# Mutating a minibinder against an Enterovibrio Imm33 protein

The binder covered a surface of exposed strands, short helices and connecting loops on an Imm33 domain-containing protein from Enterovibrio. This surface mixed acidic side chains with aromatic and aliphatic patches.

Target sequence, possibly one domain of the protein: MTQHTELNGNSSHSPILLGYVIVNKKLIDDGKSIGYFYRETPDSSEDSGWRFFTGEETQEFVDNAENFVLYSASKLAALHPAILPFLGLNAPVELEWYEDDYVLVEEA

Starting minibinder, 75 residues: KIFRRFRRARRRRRIRLNISELAEFFRQLGEYAIRAYLELIEEVREILEEEGMDPDTIELFYYYFDFFEDLLREQ

Computed backbone of the complex, before any changes:
């Protein structure tokens, strides 16, 4: 019973457990700050749907998968504590750094 | 392309969320989500304590823990 994928069809609730995120390697290796992140529908059961960026990437950089890595959500939050309050928000959601904190952004 | 959604539209609204507005989001998600979030906060705090993080950062995690624990009790 417990081995069956449990499926209440509410995969948006699962992301609180989070698992892994996709993150620009520079946010882990080079001490860059997170300037932009968003949550979309997960690619797999271990994927939280969160994607993290410096906010300064060119499209060419973003199109190169080698610049990004799957990373533990909890470890990323330990490196970048300011994201923690937002990690439980359901997809779709989008945030950017503005002045002194992260703010939600919406299409006008 | 590994990202379906990487665009910076100039015509975006910015919405600053204070802790009360975050609480409203979590209330709508319910007890399971709040409990999972508390587990995440605790896991991150333990990592930070092992790494020797400064007291102000650790205090912030205590603040979040207390806040969401109170929110859980409201459920």
């Amino acid at each position: 019973m417990t081995q069956h994928t449990e499926l209440n069809g509410n995969s948006s609730h699962s992301p609180i457990l989070l698992g892994y995120v996709i993150v620009n390697k520079k946010l882990i290796d080079d001490g860059k700050s997170i300037g932009y992140f968003y949550r979309e529908t997960p690619d797999s059961s271990e994927d939280s749907g969160w994607r993290f960026f410096t906010g300064e990437e060119t499209q060419e950089f973003v199109d190169n998968a080698e610049n990004f890595v799957l990373y533990s959500a909890s470890k990323l939050a330990a490196l970048h504590p300011a994201i923690l309050p937002f990690l439980g928000l359901n997809a779709p959601v989008e945030l950017e750094w503005y002045e002194d904190d992260y703010v939600l952004v919406e299409e006008a | 392309k590994i990202f379906r959604r990487f665009r910076r539209a100039r015509r975006r609204r910015r919405i600053r969320l204070n802790i009360s507005e975050l609480a409203e989001f979590f209330r709508q998600l319910g007890e399971y989500a709040i409990r999972a979030y508390l587990e995440l906060i605790e896991e991150v705090r333990e990592i930070l304590e092992e790494e020797g993080m400064d007291p102000d950062t650790i205090e912030l995690f205590y603040y979040y823990f207390d806040f969401f624990e109170d929110l859980l009790r409201e459920q």

All structures and binding effects described here were computational predictions, not measurements. Each mutant was made from, and compared with, the best design so far, called the baseline.

## 1. R7K

R7K replaced a binder loop arginine that only grazed target Tyr36 and Glu94. By the model's reckoning, the mutant was a far weaker binder than the baseline. It could not be placed reliably on the target. Lysine kept the positive charge, and such faint original contacts did not explain the loss.

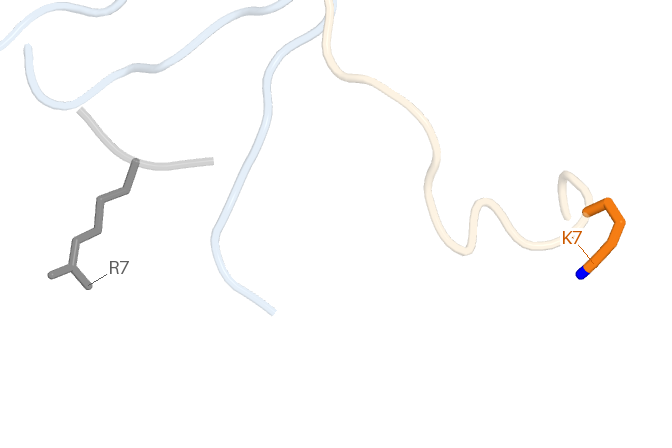
R7K is laid onto the earlier pose, with the old side chain gray, the new one orange and no target residue (blue in the close-ups) near enough to be drawn. The close-ups each come from a single predicted structure, whose polar contacts are dashed; the text counts only contacts that most of the models share.

## 2. R14V

Arg14, in the binder's strand, formed a salt bridge with target Glu96 and lay against Tyr98 and Val103. With R14V, the binder ended up with weaker predicted binding, and its position on the target became uncertain. Valine suits a strand, but probably lacked the reach and charge to replace arginine here.

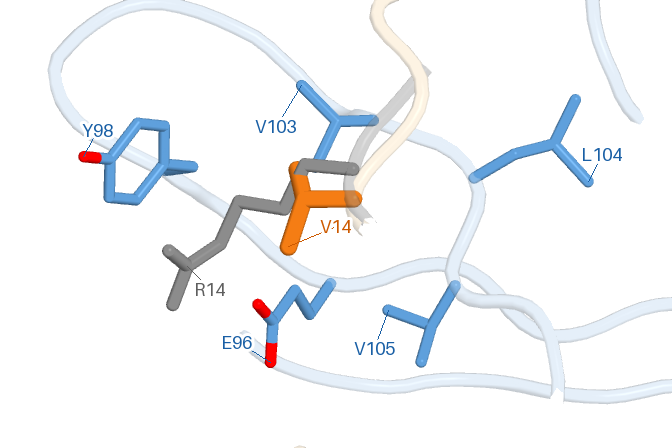
R14V is shown with target Glu96, Tyr98 and Val103.

## 3. L40W

Leu40, in the binder's second helix, nestled among target Leu18, Ser74 and Leu84. After L40W, the binder was expected to bind far more loosely. No dependable pose emerged, suggesting that the bulky indole ring could not fit the space that leucine had filled.

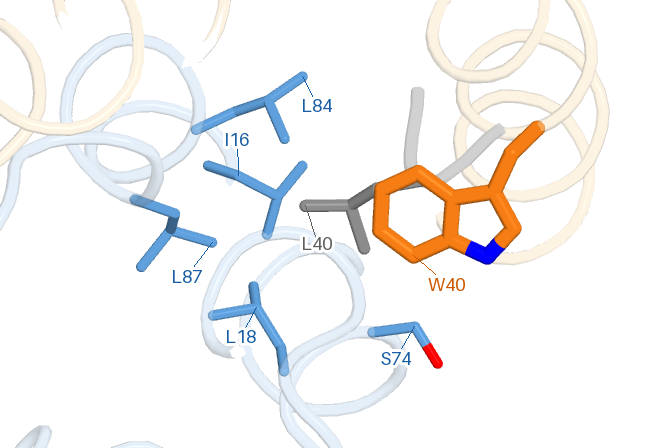
L40W is laid onto the earlier pose beside target Leu18, Ser74 and Leu84.

## 4. M53A

M53A shortened a binder loop methionine that just brushed target Ala78. The mutation amounted to an upgrade in predicted binding and entered the baseline. Ala53 made no lasting contact with the target, so the interface offered no direct explanation. The smaller residue may have helped the loop settle between its helices.

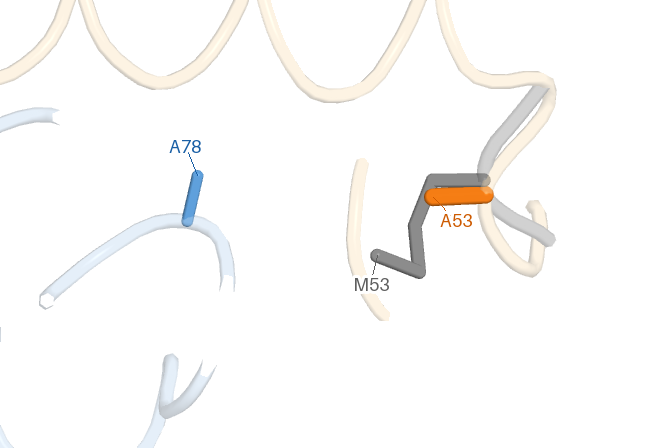
M53A is shown beside target Ala78.

## 5. V44T

Val44, in the binder's second helix, rested on Ser74, Ala77 and Ala78 of a target helix. Given V44T, the binder was predicted to bind the target far better, and the baseline now carried both M53A and V44T.

Thr44 kept the contacts with the two alanines but left Ser74. Binder Tyr37 gained target Leu18, and binder Leu40 exchanged Leu84 for Ala73, while binder Glu43 lost its hydrogen bond to Ser74. Threonine resembles valine with a hydroxyl in place of one methyl, so the benefit may have come from a subtle reseating of the helix.

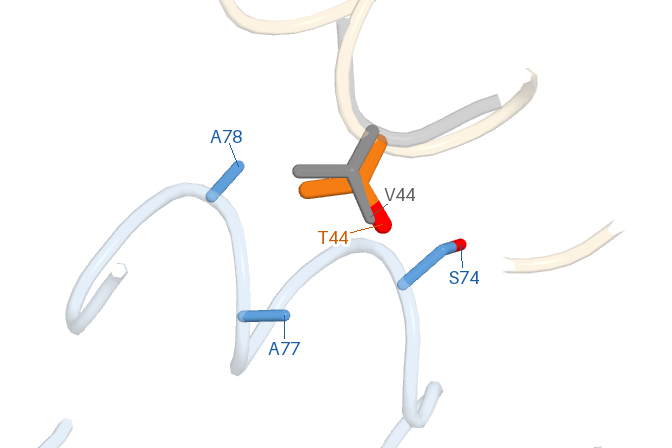
V44T is shown with target Ser74, Ala77 and Ala78.

## 6. R5I and Y32D

This mutant combined R5I and Y32D. Binder loop residue Arg5 lay against target Tyr38, made a backbone hydrogen bond to Glu40 and formed a salt bridge with Glu94. Tyr32, in the binder's second helix, touched target Pro15. The model rated the mutant about as good a binder as the baseline, which was retained.

Ile5 moved onto target Phe53, Glu57 and Val62, and Asp32 made no consistent contact. Binder Lys1 gained a salt bridge with target Asp43, while binder Ile2 left Ala65 and Phe68. Gains and losses may have balanced, but the two mutations could not be judged separately.

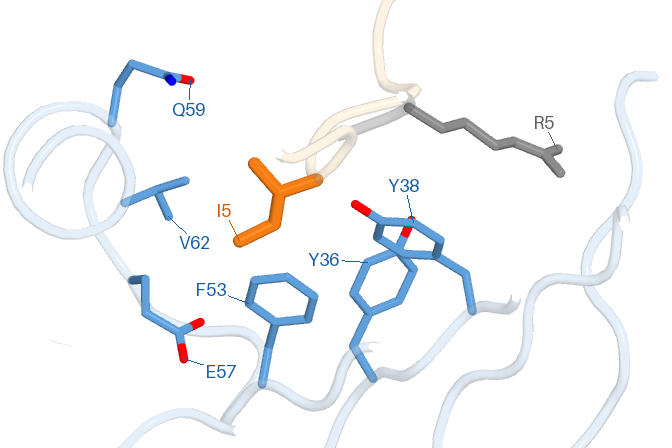
R5I is shown with target Tyr38, Phe53, Glu57 and Val62, the old binder laid onto the new pose.

## 7. R11L

Arg11, just before the binder's strand, skimmed target Glu106, Glu107 and Ala108. As for R11L, predicted binding ended up about as before, and the mutation was not kept. Leu11 lay against Ala108 and shared a main-chain hydrogen bond with it. Such a bond needs no particular side chain, which may explain the tolerance.

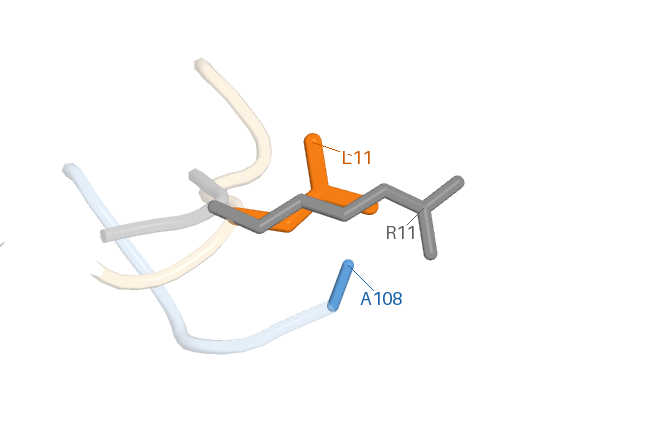
R11L is shown beside target Ala108.

## 8. L17P

Leu17, in the loop after the binder's strand, contacted target Leu104. After L17P, modelled binding was looser than in the baseline. Pro17 still touched Leu104, so no lost partner accounted for the decline. Proline's rigid ring and missing amide hydrogen may have strained the backbone as it left the strand.

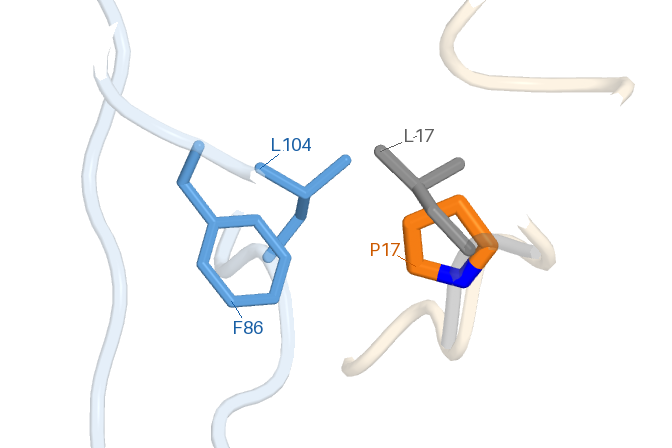
L17P is shown with target Phe86 and Leu104.

## 9. Y37V

Tyr37, in the binder's second helix, lay against target Leu18 and Leu84 and hydrogen-bonded to the Leu84 backbone. Y37V was a large downgrade to predicted binding. Val37 scarcely reached Leu18 and Gly88, and binder Ile47 and Thr57 lost target Ala78 and Pro81, respectively. The short side chain probably left empty the space that the ring had occupied.

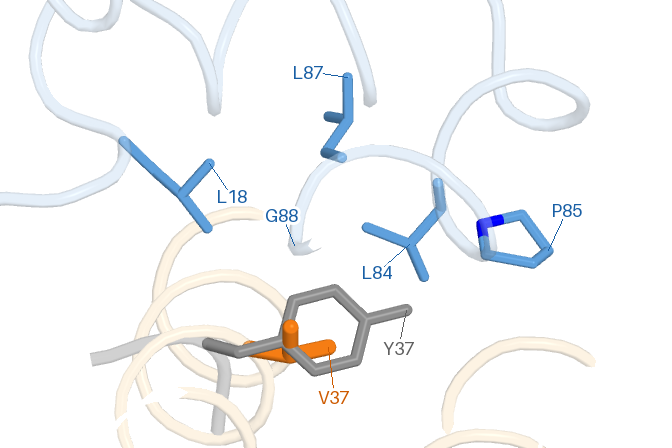
Y37V is shown with target Leu18, Leu84 and Gly88.

## 10. R8G

R8G removed a binder loop side chain that had only glancing contact with target Gly55. Given this mutation, the binder was expected to bind much as before, and the baseline stood. Gly8 had no persistent partner, and binder Ile2 slipped off target Ala65 and Phe68. Arg8 apparently contributed little.

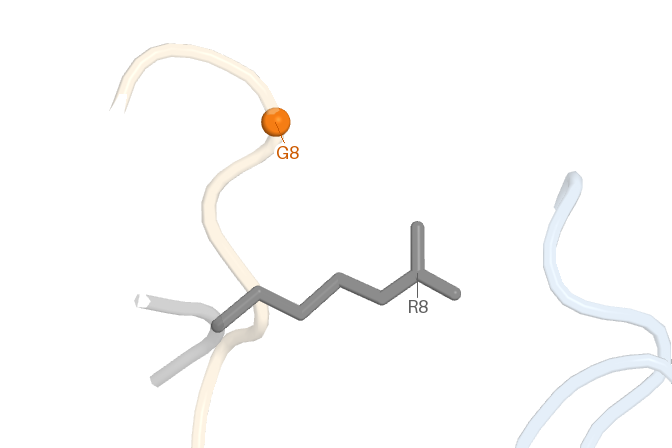
R8G is shown with the old binder laid onto the new pose and no target residue near enough to be drawn.

## 11. R5V

R5V changed the binder loop arginine that engaged target Tyr38, Glu40 and Glu94. By the model's reckoning, this mutant was a weaker binder than the baseline.

Val5 settled on target Tyr36, Phe53 and Val62, while binder Phe3 lost Val62 and binder Phe6 lost Phe53. Valine seemed to compete with its neighbours for that patch while giving up a salt bridge. The larger isoleucine may have compensated better, although it had been tested only alongside Y32D.

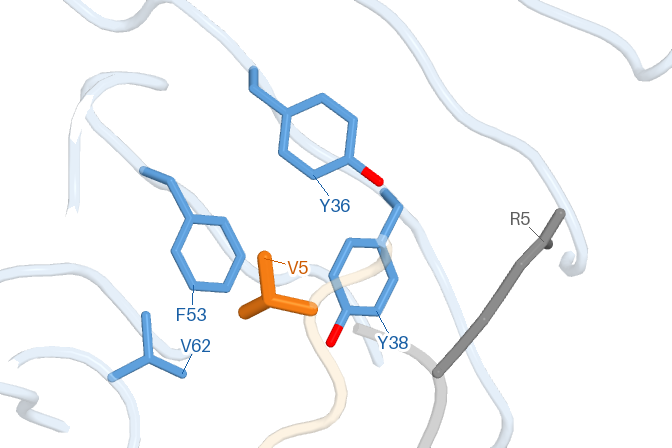
R5V is shown with target Tyr36, Tyr38, Phe53 and Val62, the old binder laid onto the new pose.

## 12. L40Q

In the current baseline, binder Leu40 sat among target Leu18, Ala73, Ser74 and Leu87. With L40Q, the binder ended up with far poorer predicted binding. Gln40 touched only target Ile16, and binder Tyr37 lost Leu18. A polar amide probably suited this largely nonpolar hollow poorly. Together with L40W, the result suggested that both size and hydrophobicity mattered.

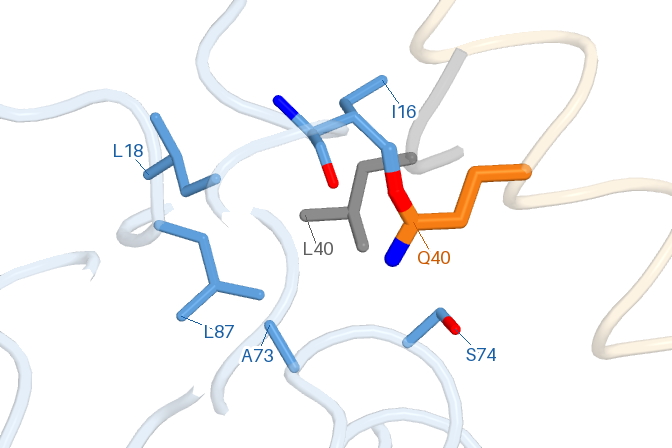
L40Q is shown with target Ile16, Leu18, Ala73, Ser74 and Leu87.

## 13. R16N and E39R

Arg16, just beyond the binder's strand, formed a salt bridge with target Asp100, hydrogen-bonded to the Tyr98 backbone and touched Val103. Glu39, in the binder's second helix, had no regular target partner. After R16N and E39R together, the binder was predicted to bind more loosely.

Asn16 retained only Val103, and Arg39 found no partner either. Losing the polar contacts of Arg16 was a plausible cause, but an effect of E39R could not be excluded.

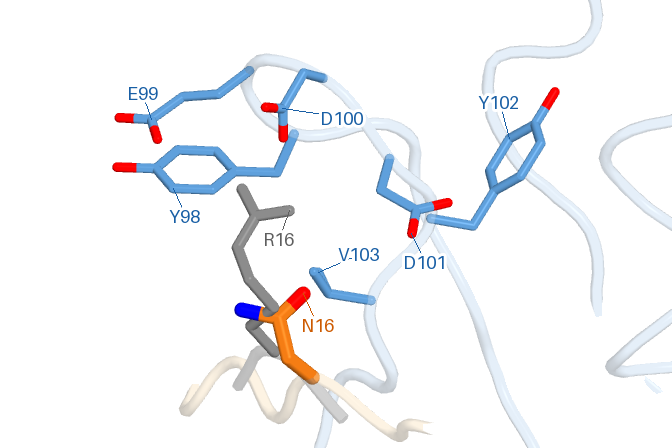
R16N is shown with target Tyr98, Asp100 and Val103.

## 14. E43L

Glu43, in the binder's second helix, now only brushed target Ser74. E43L amounted to a major downgrade in computed binding. Leu43 made closer contact with Ser74, but binder Tyr37 lost target Leu18 and binder Phe6 lost Tyr36. Leucine may have shifted the helix or been ill-suited to a polar rim, though the contacts did not explain so large a drop.

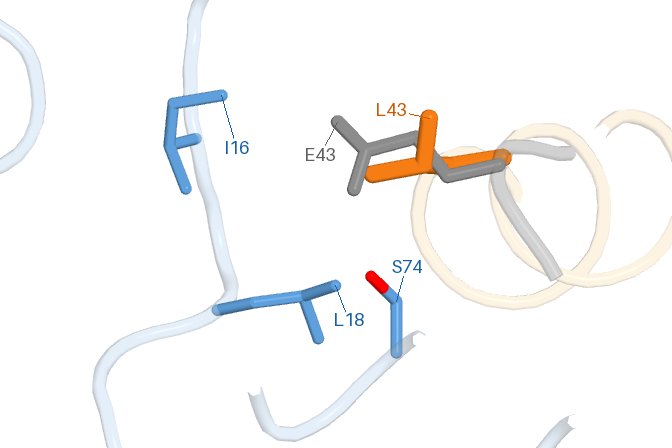
E43L is shown with target Ile16, Leu18 and Ser74.

## 15. Y37L

Y37L replaced the binder tyrosine that contacted target Leu18 and Leu84 and bonded to the latter's backbone. Given this mutation, the binder was expected to bind the target far worse. Like valine, Leu37 made only marginal contact with Leu18 and Gly88. Hydrophobicity alone appeared insufficient, perhaps because neither side chain had the reach and flat face of a ring.

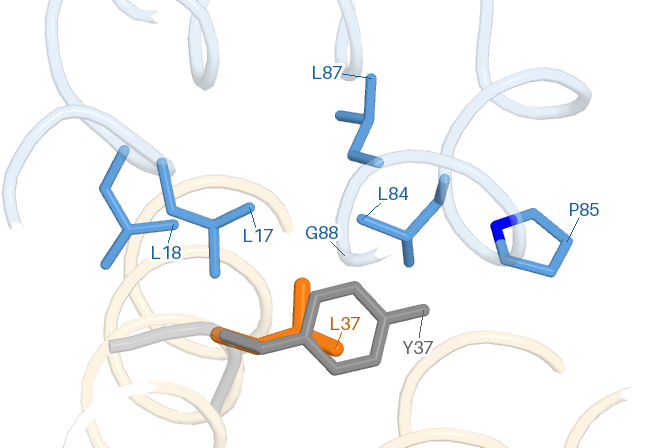
Y37L is shown with target Leu18, Leu84 and Gly88.

## 16. I47M

Ile47, late in the binder's second helix, covered target Ser74, Lys75 and Ala78. The model judged the I47M mutant a much weaker binder than the baseline. Met47 kept only Ala78, while binder Tyr37 lost target Leu18 and binder Leu40 lost Ala73. Flexible methionine probably braced the two helices against each other less well than branched isoleucine.

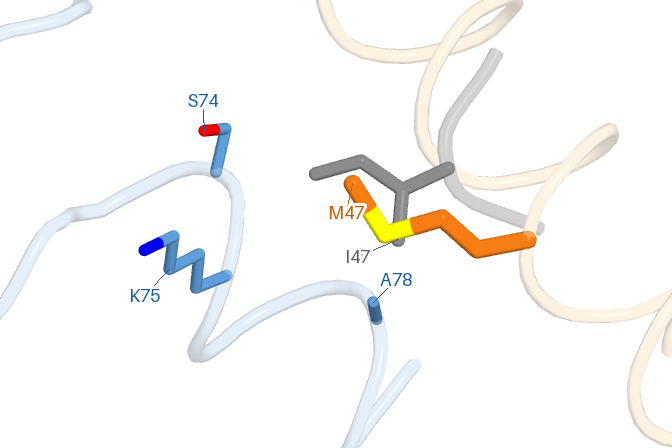
I47M is shown with target Ser74, Lys75 and Ala78.

## 17. F26Y and Y37F

F26Y added a hydroxyl to a ring in the binder's first helix that lay on target Gly88 and Leu89. Y37F removed the hydroxyl from the binder ring that touched target Leu18 and Leu84 and bonded to the Leu84 backbone. With both mutations, the binder ended up with better predicted binding and became the baseline.

Tyr26 stayed on Gly88 and hydrogen-bonded to the backbone of target Pro85 and Gly88. Phe37 gave up its hydrogen bond but kept both leucines and added Pro85 and Gly88. The pair may have placed a hydroxyl more usefully while preserving the ring at position 37, but neither mutation was tested alone.

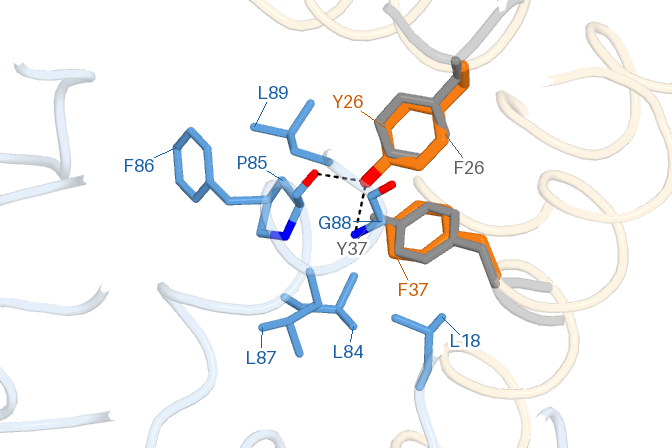
F26Y and Y37F are shown with target Leu18, Leu84, Pro85, Gly88 and Leu89.

## The final design

The best design carried F26Y, Y37F, V44T and M53A. It had a confidently modelled interface and was predicted to bind far better than the starting design.

Final sequence: KIFRRFRRARRRRRIRLNISELAEFYRQLGEYAIRAFLELIEETREILEEEGADPDTIELFYYYFDFFEDLLREQ

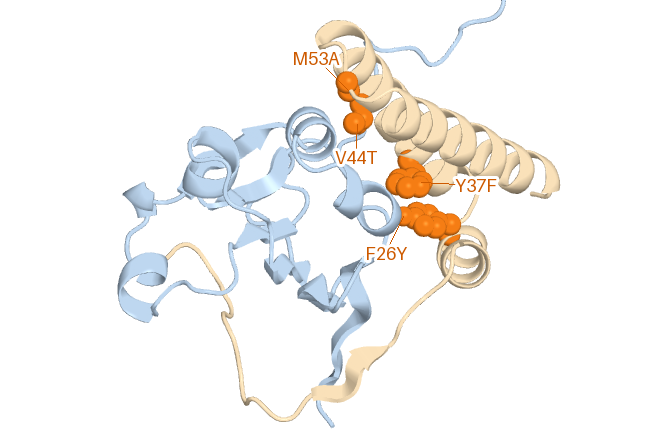
The final complex is shown with the target pale blue, the binder pale orange and the side chains that differ from the start as orange spheres.

## What the predictions favored

The binder's second helix was especially sensitive to mutation. The predictions favored an aromatic ring at position 37 against target Leu18 and Leu84, leucine at 40 in the adjoining hollow, and threonine at 44 and isoleucine at 47 along the target helix bearing Ala78. Glutamate was preferred to leucine at binder position 43, and alanine to methionine at 53. Binder Tyr26, favored in combination with Phe37, offered a hydroxyl to the target backbone at Pro85 and Gly88.

Elsewhere, the binder's strand paired with target Leu104 and Glu106, and binder Phe3 and Phe6 covered the patch at target Phe53 and Val62, although these contacts were not tested directly. Arginine was favored at binder position 14 and, less certainly, at 5 and 16, facing target Glu96, Glu94 and Asp100, respectively. Positions 8 and 11 tolerated the replacements tried.

The predictions argued against aliphatic residues at binder position 37, bulky or polar ones at 40, methionine at 47, proline at 17 and, for unclear reasons, lysine at 7. Overall, they favored closely fitted side chains on the target's nonpolar patches and long, positively charged ones along its acidic edge.